User: The target is the protein with UniProt accession O58714: MRVDLNSDLGESFGRYKLGLDEEVMKYITSANVACGWHAGDPLVMRKTVRLAKENDVQVGAHPGYPDLMGFGRRYMKLTPEEARNYILYQVGALYAFAKAEGLELQHVKPHGALYNAMVKEEDLARAVIEGILDFDKDLILVTLSNSRVADIAEEMGLKVAHEVFADRAYNPDGTLVPRGRPGAVIEDKEEIAERVISMVKDGGIRAINGEWVDLKVDTICVHGDNPKAVEITSYIRKVLEEEGVKIVPMKEFI

The starting antibody Fv, numbered sequentially along each chain, is: VH: EVQLLESGGGLVQPGGSLRLSCAASGFTFRNYAMHWVRQAPGKGLEWVSSISGRGVKTYYADSVKGRFTISRDNSKNTLYLQMNSLRAEDTAVYYCAKDLRYWPSGYFDYWGQGTTVTVSS VL: QAVLTQPASLSASPGASASLTCTLRSGINVGSYYIYWYQQKPGSPPQYLLRYKSDSDKQQGSGVPSRFSGSKDASANAGILLISGLQSEDEADYYCMIFHDSAWVFGGGTKLTVL

A model of the two together, with the target as the first chain:
């Protein structure tokens, strides 16, 4: 039993500070570093990559829509050519900072509305995957567990890590219940921990309507936005270790 | 070998209380959901209650909500059912069952021999 | 109205097949459910047999012979347990179960007699 823990980091920009990157970095195996479009800037990107290096955490690109004001959480209609090249640009930008620190990139995890749109739009998913392949065919795509995106990536020869969310309710079809709906976000750390154990040991979870959803678990999304989120992340790691689960970077088993 | 041993059944008057226990052995108890299922004399099976591996999530049949409480002590490998405000229709053999999964599912793969509860004046 | 309805009894000859039905009440659709099946022999606790949602999403209990299988009849809104090649030890009570409305619900059971 093995799993990766990933978190979104490097989301500060300019004078604005977002998240507790130094604290959460102690508990994760993979860092999704913002690429300067939805969050982050060149100084934040360099600092975040260095912090990951110091904590022996693998670095991946976290590309998103060009929507700083909306934190990449507002849908934007892209042509396939735009999507492909937006990904290539953002991955390449983060790679420059990784290379400057003597590191390679492990993975790409799309951010926010882009991540969710790929689940619904196959042409968008293909264009994003093409952008990753243009850069480096050995990168790992992080995407929603058992999604059509994961299938498309495998068909196109891109490695995939199936991602699960212990703090989000699922629909019966394996998609996430939209934020803002009743029950969509689970905040109790004991409930989150039991969900993590079920995902890893049972290979699934109950959807919001009580139906069983099968999940492949390669990586678990964890958070470092605030002290409570860091506490929950620490607790998830502790619980997984107590249950005999190896917490290792996704590149060791994908 | 998986073993589940129920105890604590007996004769009780309506309105009374009983606490059932289920001693578990032969498996890592905390890794599996547990269930109580009852069977009235000459009748079919009725699910009563379920509990997740760490005991955070519990489920109850409508017929027992507010009267019965499922719990577990993972340090003692023991499942419990506290039954209060007992009624004649609670008369049954009560089975302890192990789930194949950590989260309560429909895989009741091992069952105890049951303990009899009789509610009669 | 009961959530699950099973015939009270069924008889079949050794070597034949028995088809045990588990009918869902109107208003819920068998296509959306895992149907779980249990066997109970006299004087013994129940034993898990199998579950069935579709041909691509089914599971056989450990040590349960392949002559036990699940299916569905959508037109009858029913789950089906098929037992082929009936043997005398198959004589038992058979229960179906679903997860409905946050509760595990058993059917009333079918007594299978092997004559």
């Amino acid at each position: 039993m093995r799993v990766d823990l990933n978190s979104d980091l490097g989301e500060s920009f300019g004078r604005y500070k977002l998240g507790l990157d130094e604290e959460v970095m102690k508990y994760i195996t993979s860092a999704n570093v913002a690429c300067g479009w939805h969050a982050g800037d060149p100084l934040v990107m360099r600092k975040t990559v260095r912090l990951a290096k110091e904590n022996d955490v693998q670095v991946g690109a976290h590309p998103g829509y060009p929507d700083l004001m909306g934190f990449g959480r507002r849908y934007m209609k892209l042509t396939p050519e735009e999507a492909r090249n937006y990904i290539l640009y953002q991955v390449g930008a983060l790679y420059a900072f990784a290379k400057a620190e003597g590191l390679e990139l492990q993975h790409v995890k799309p951010h926010g509305a882009l991540y969710n749109a790929m689940v619904k739009e196959e042409d968008l998913a293909r264009a994003v995957i093409e952008g990753i392949l243009d850069f480096d065919k050995d990168l790992i795509l992080v995407t929603l567990s058992n999604s059509r995106v994961a299938d498309i990536a495998e068909e196109m020869g891109l490695k995939v890590a199936h991602e699960v969310f212990a703090d989000r309710a699922y629909n019966p079809d394996g998609t996430l219940v939209p934020r803002g709906r009743p029950g969509a976000v689970i905040e109790d750390k004991e409930e989150i921990a039991e969900r993590v154990i079920s995902m890893v040991k049972d290979g699934g979870i109950r959807a919001i309507n009580g139906e069983w959803v099968d999940l492949k678990v390669d990586t678990i999304c964890v958070h470092g936005d605030n002290p409570k989120a860091v506490e929950i992340t620490s607790y998830i790691r502790k619980v997984l270790e107590e249950e005999g689960v190896k917490i290792v970077p996704m590149k060791e088993f994908i | 070998e998986v073993q589940l041993l129920e105890s604590g059944g007996g004769l009780v008057q309506p309105g009374g209380s009983l606490r059932l226990s289920c001693a578990a052995s032969g498996f890592t108890f905390r890794n599996y959901a547990m269930h109580w299922v009852r069977q009235a004399p000459g009748k079919g099976l009725e699910w009563v209650s379920s509990i997740s591996g760490r005991g955070v999530k519990t489920y109850y049949a409508d017929s027992v909500k507010g009267r019965f409480t499922i719990s577990r002590d993972n340090s003692k490998n023991t499942l419990y059912l506290q039954m209060n405000s007992l009624r004649a229709e609670d008369t049954a053999v009560y089975y302890c069952a192990k789930d194949l999964r950590y989260w309560p599912s429909g895989y009741f793969d091992y069952w105890g021999q049951g303990t009899t509860v009789t509610v009669s004046s | 109205q009961a959530v699950l309805t099973q015939p009270a009894s069924l008889s079949a000859s050794p070597g034949a097949s028995a088809s045990l039905t588990c009918t869902l009440r109107s208003g819920i659709n068998v296509g959306s459910y895992y149907i779980y099946w249990y066997q109970q022999k006299p004087g013994s606790p129940p034993q898990y047999l199998l579950r069935y949602k579709s041909d691509s999403d089914k599971q056989q209990g450990s040590g349960v012979p392949s002559r036990f299988s699940g299916s569905k009849d959508a037109s009858a809104n029913a789950g089906i347990l098929l037992i082929s090649g009936l043997q005398s030890e198959d004589e038992a009570d058979y229960y179906c179960m679903i997860f409905h409305d946050s509760a595990w619900v058993f059917g009333g059971g079918t007594k299978l007699t092997v004559l």

Model: Every structure and outcome here is a computational prediction, with no experimental confirmation.

User: How does the first trial, heavy Asn31→Asp, alter recognition of the target?

Model: Predicted recognition improves. In CDR-H1, Asn31 only grazes target Lys201 and Glu243, whereas Asp forms a salt bridge with Lys201. That pairing probably outweighs the nearby negative charge of Glu243 and the loss of some CDR-H2 contacts with target Glu194. This variant becomes the current lead.

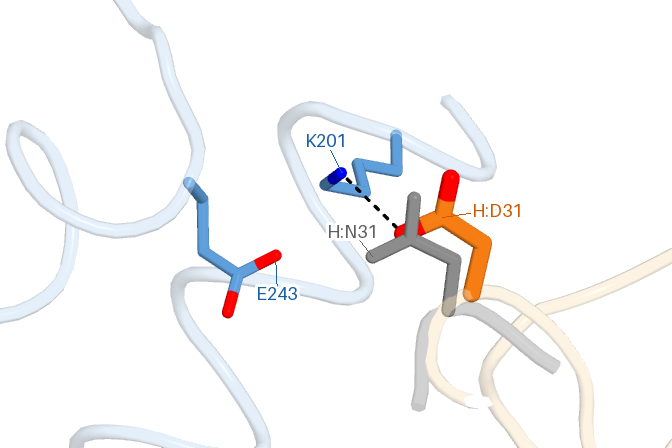
Heavy Asn31→Asp is shown with the old side chain gray, the new one orange, and target Lys201 and Glu243 blue. Throughout, dashed lines are the polar contacts of just the one model drawn; the text follows the consensus of the predictions, so the two can differ.

User: Is binding lost, kept or gained with heavy Val56→Ser?

Model: It is predicted to be kept at about the same level. Val56 in CDR-H2 rests against target Glu190 and Glu194. Ser gives up Glu190 but hydrogen-bonds to Glu194 through both backbone and side chain. Meanwhile, heavy Arg54 trades a salt bridge with target Glu243 for one with Glu190, and heavy Trp103 leaves target Arg206. The changes seem to cancel, and the current lead stands.

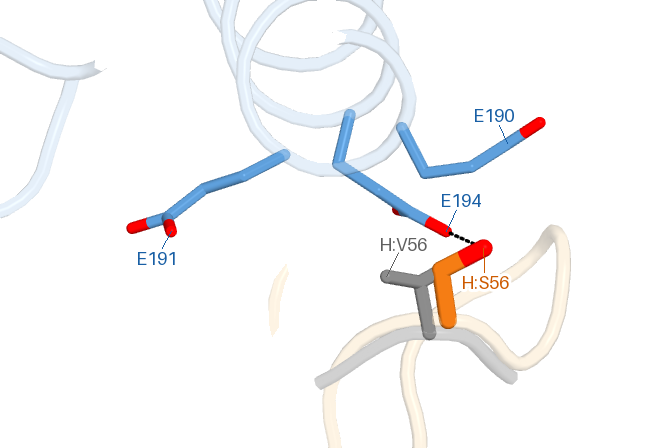
Heavy Val56→Ser is shown with target Glu190, Glu191 and Glu194.

User: What does heavy Arg101→Lys do to affinity?

Model: It lowers predicted affinity. Arg101 in CDR-H3 lies against target Asp202 and Trp212. Lys stays against Asp202 and hydrogen-bonds to its backbone, but loses Trp212. Since both residues are positive, arginine's flat guanidinium group may matter as a surface for the aromatic ring. Arg stays.

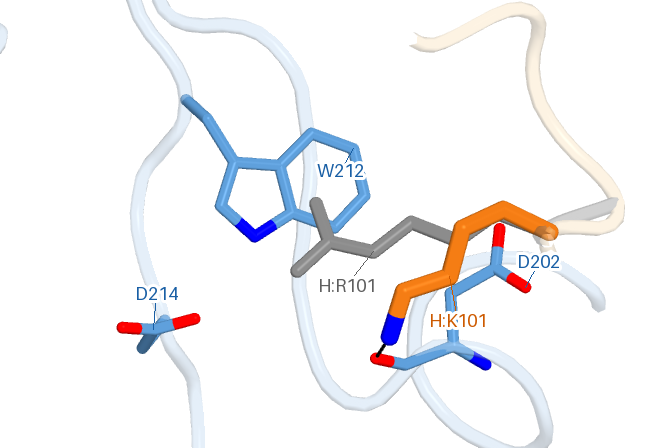
Heavy Arg101→Lys is shown with target Asp202, Trp212 and Asp214.

User: Give a verdict on heavy Val56→Gly: tighter, looser or the same?

Model: Slightly tighter, as modelled. Gly exchanges valine's packing against target Glu190 and Glu194 for a backbone hydrogen bond to Glu194, and heavy Tyr102 gains contact with target Lys201. Ser makes that backbone bond too without a net benefit, so glycine's small size or flexibility may be what helps. The replacement joins the current lead.

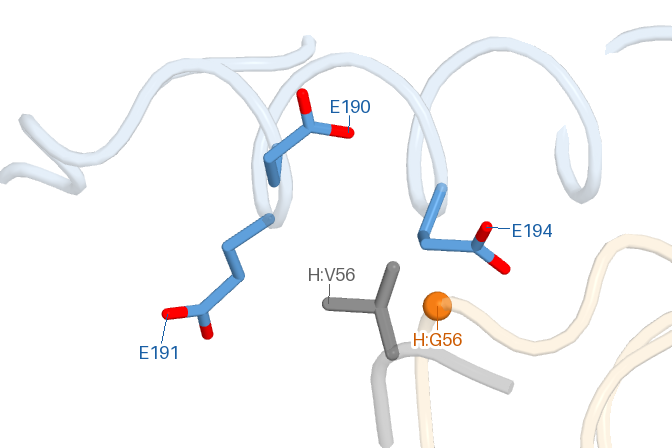
Heavy Val56→Gly is shown with target Glu190, Glu191 and Glu194.

User: How does heavy Gly55→Glu/light Tyr34→Gln alter recognition?

Model: Predicted recognition worsens. Heavy Gly55 brushes target Glu194, while Glu finds no stable partner on this acidic surface. In CDR-L1, Tyr34 leans on target Trp212 and hydrogen-bonds to its backbone, but Gln hardly reaches it. Heavy Arg54 also loses its salt bridge to target Glu242. Either replacement could be responsible, and neither is kept.

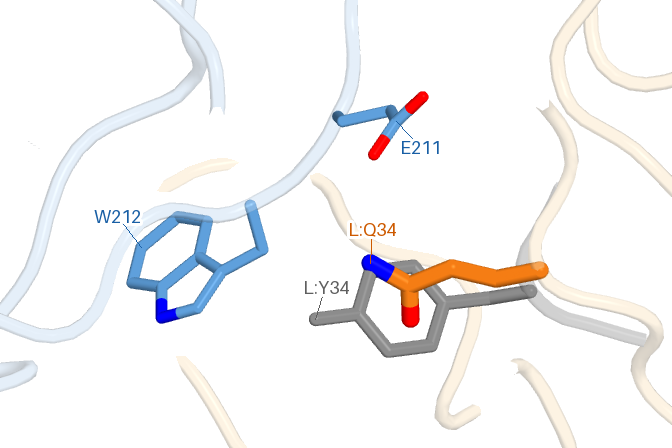
Light Tyr34→Gln is shown with target Glu211 and Trp212.

User: Is binding lost, kept or gained with heavy Gly56→Arg/heavy Lys57→Gly/light Tyr34→Met?

Model: Predicted binding declines. Heavy Arg56 replaces glycine's backbone bond with a salt bridge to target Asp188 and packing against Glu190 and Glu194. Heavy position 57 stays marginal, and light Met34 loses tyrosine's hold on target Trp212. Heavy Trp103 also slips off target Glu194 and Arg195. The losses appear to outweigh the new charge pair, though no single replacement can be blamed. The current lead is unchanged.

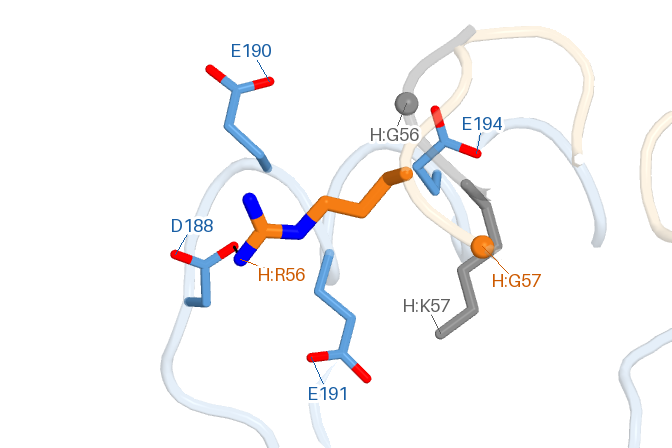
Heavy Gly56→Arg/heavy Lys57→Gly is shown with target Asp188, Glu190, Glu191 and Glu194.

User: What does heavy Gly55→Ala do to affinity?

Model: It lowers predicted affinity sharply. Gly55 makes only glancing contact with target Glu194, yet with Ala the binder cannot be placed reliably. Direct contacts do not explain this. The CDR-H2 turn may need a backbone shape or close clearance that only glycine allows, which would also fit the trial containing Glu55. Gly stays.

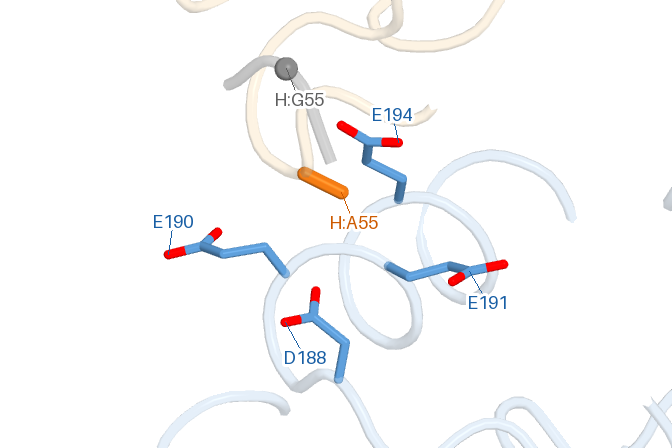
Heavy Gly55→Ala is shown with target Asp188, Glu190, Glu191 and Glu194, the current lead overlaid on the variant.

User: Is heavy Ser52→Asn/heavy Arg54→Lys tighter, looser or the same?

Model: Much looser, by prediction. In the current lead's CDR-H2, Ser52 hydrogen-bonds to target Glu194, while Arg54 lies across target Ile197 and Val239 and pairs with Glu242. The variant has no dependable bound arrangement, so its contacts cannot be read. The two effects cannot be separated here, and both replacements are dropped.

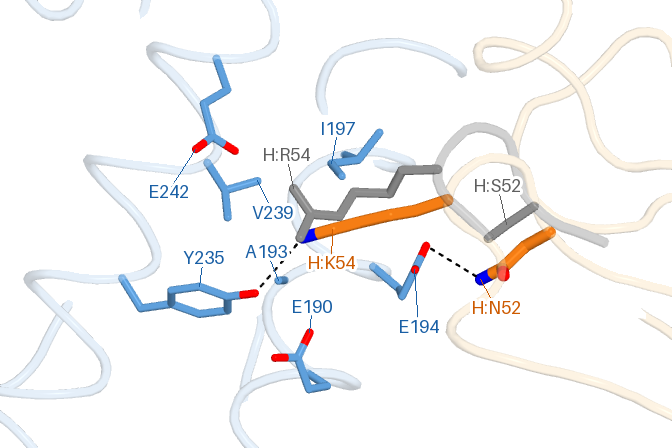
Heavy Ser52→Asn/heavy Arg54→Lys is shown with target residues including Glu194, Ile197, Val239 and Glu242.

User: How does heavy Ser52→Phe alter recognition?

Model: Predicted recognition becomes far worse. Phe lacks the hydroxyl that bonds to target Glu194, and no trustworthy complex emerges. The position probably needs a small hydrogen-bond donor and has little room for a ring. Ser stays.

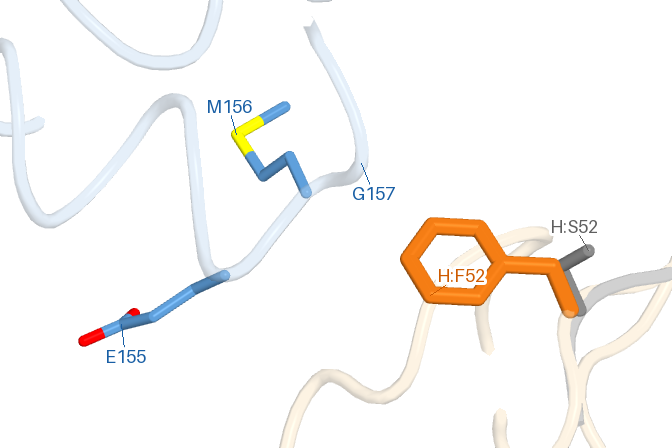
Heavy Ser52→Phe is shown with target Glu155, Met156 and Gly157, the current lead overlaid on the variant.

User: Is binding lost, kept or gained with light Ser32→Thr/light Tyr34→Glu/light Phe99→Trp?

Model: A large gain is predicted. Light Thr32, like Ser, only skims target Glu211, and light Glu34 gives up tyrosine's packing and hydrogen bond with target Trp212. In CDR-L3, Phe99 contacts target Arg206 and Gly210, while Trp keeps only Arg206. The larger ring may suit arginine's positive charge better, but the contacts do not explain so large a gain, and no replacement is tested alone. All three enter the current lead.

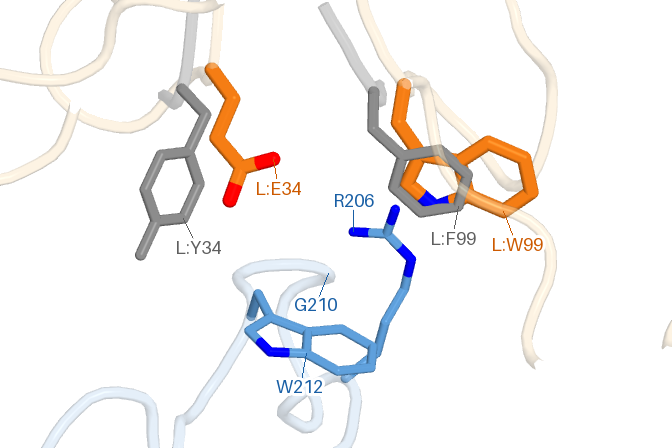
Light Tyr34→Glu/light Phe99→Trp is shown with target Arg206, Gly210 and Trp212.

User: What does heavy Arg54→Ile do to affinity?

Model: Nothing meaningful; predicted affinity holds steady. Arg54 lies along target Ile197, Val239 and Glu243, with salt bridges to Glu242 and Glu243. Ile simply sits against target Glu194 and Ile197. This suggests that nonpolar contact near Ile197 can substitute for the charge pairs. The current lead keeps Arg.

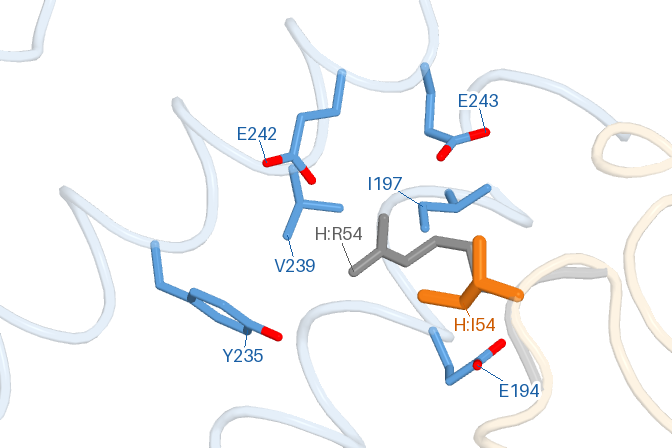
Heavy Arg54→Ile is shown with target residues including Glu194, Ile197, Glu242 and Glu243.

User: Give a verdict on heavy Arg54→Lys/heavy Tyr102→Leu/heavy Ser105→Glu: tighter, looser or the same?

Model: Much looser in the prediction, and the binder docks differently. Heavy Tyr102 normally spans target Glu194, Ile197, Ser198 and Lys201, hydrogen-bonding to Glu194 and, through its backbone, to Asp202. Leu makes almost no contact. Heavy Lys54 abandons arginine's site for target Asp56. Heavy Glu105, whose serine predecessor grazes target Arg206, pairs with target Arg2 but sits near the like-charged Glu252. Losing the tyrosine is a plausible cause, though not an isolated one. None is kept.

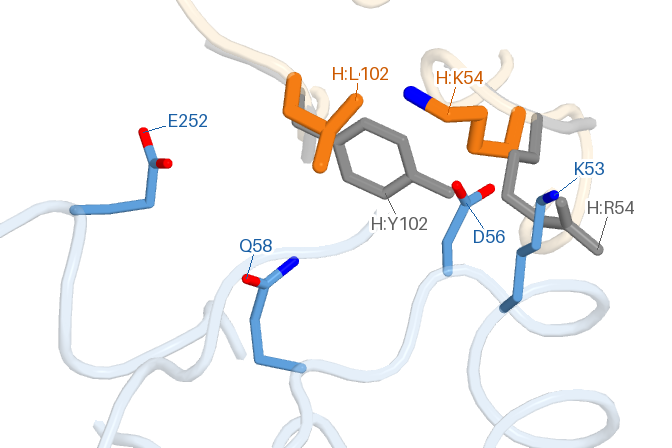
Heavy Arg54→Lys/heavy Tyr102→Leu is shown with target Lys53, Asp56, Gln58 and Glu252, the current lead overlaid on the variant.

User: How does heavy Ser52→Glu/light Trp99→Phe alter recognition?

Model: Predicted recognition worsens greatly, with no reliable placement of the binder. Glu would put a negative charge where heavy Ser52 bonds to target Glu194, and Phe would offer target Arg206 a smaller ring. Every trial replacing Ser52 fares badly, which points toward that position, but the light replacement may contribute. The current lead stands.

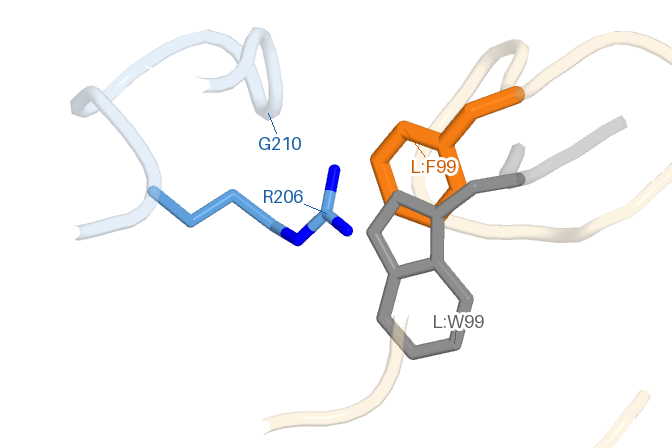
Light Trp99→Phe is shown with target Arg206 and Gly210.

User: Is binding lost, kept or gained with heavy Trp103→Leu?

Model: Predicted binding declines. Trp103 in CDR-H3 covers target Glu194, Arg195, Ser198 and Trp212. Leu retains only Ser198 and the backbone hydrogen bond to target Asp202. It seems too small to span this surface, and new hydrogen bonds elsewhere do not compensate. Trp stays.

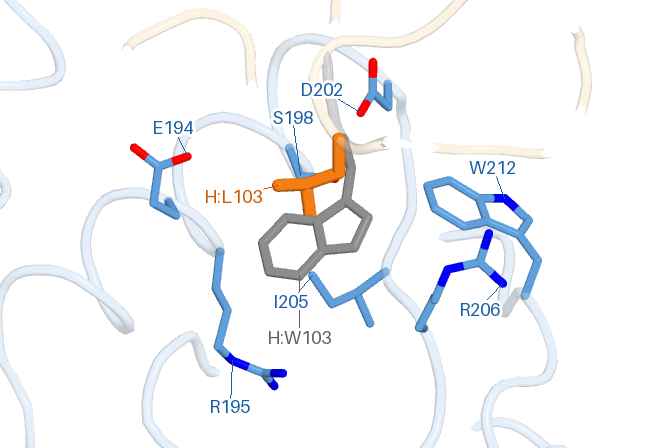
Heavy Trp103→Leu is shown with target residues including Glu194, Arg195, Ser198, Asp202 and Trp212.

User: Which design ranks best overall?

Model: The current lead, carrying heavy Asn31→Asp/heavy Val56→Gly/light Ser32→Thr/light Tyr34→Glu/light Phe99→Trp, is predicted to bind far better than the start, with a confidently modelled interface. Its sequence is: VH: EVQLLESGGGLVQPGGSLRLSCAASGFTFRDYAMHWVRQAPGKGLEWVSSISGRGGKTYYADSVKGRFTISRDNSKNTLYLQMNSLRAEDTAVYYCAKDLRYWPSGYFDYWGQGTTVTVSS VL: QAVLTQPASLSASPGASASLTCTLRSGINVGTYEIYWYQQKPGSPPQYLLRYKSDSDKQQGSGVPSRFSGSKDASANAGILLISGLQSEDEADYYCMIWHDSAWVFGGGTKLTVL

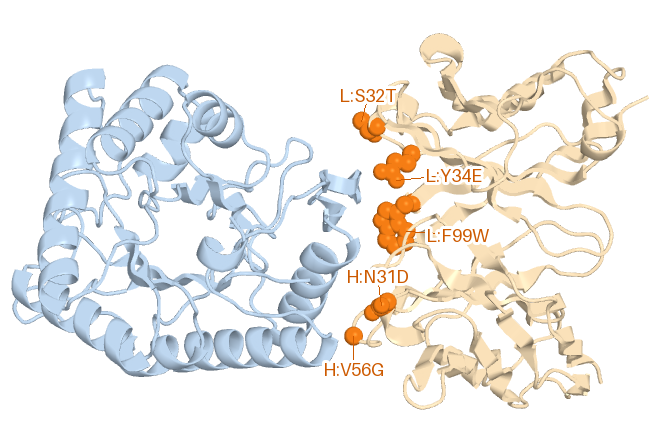
The whole final complex is shown with the target pale blue, the binder pale orange, and side chains differing from the start as orange spheres.

User: What does this target want from a binder?

Model: The predictions favor broad CDR-H3 side chains, heavy Arg101, Tyr102 and Trp103, over the target's helical stretch from Glu194 to Asp202 and its strand residue Trp212. Around target Glu194, they favor a compact CDR-H2, with a small hydroxyl at heavy 52, glycine at heavy 55 and, more mildly, glycine at heavy 56. Heavy 54 accepts Arg or Ile against target Ile197, and Asp at heavy 31 suits target Lys201. Light Thr32, Glu34 and Trp99 are favored as a set, with the tryptophan against target Arg206.

The predictions argue against enlarging heavy 52 or 55, shrinking the CDR-H3 aromatics, or treating Lys as equivalent to Arg at heavy 101.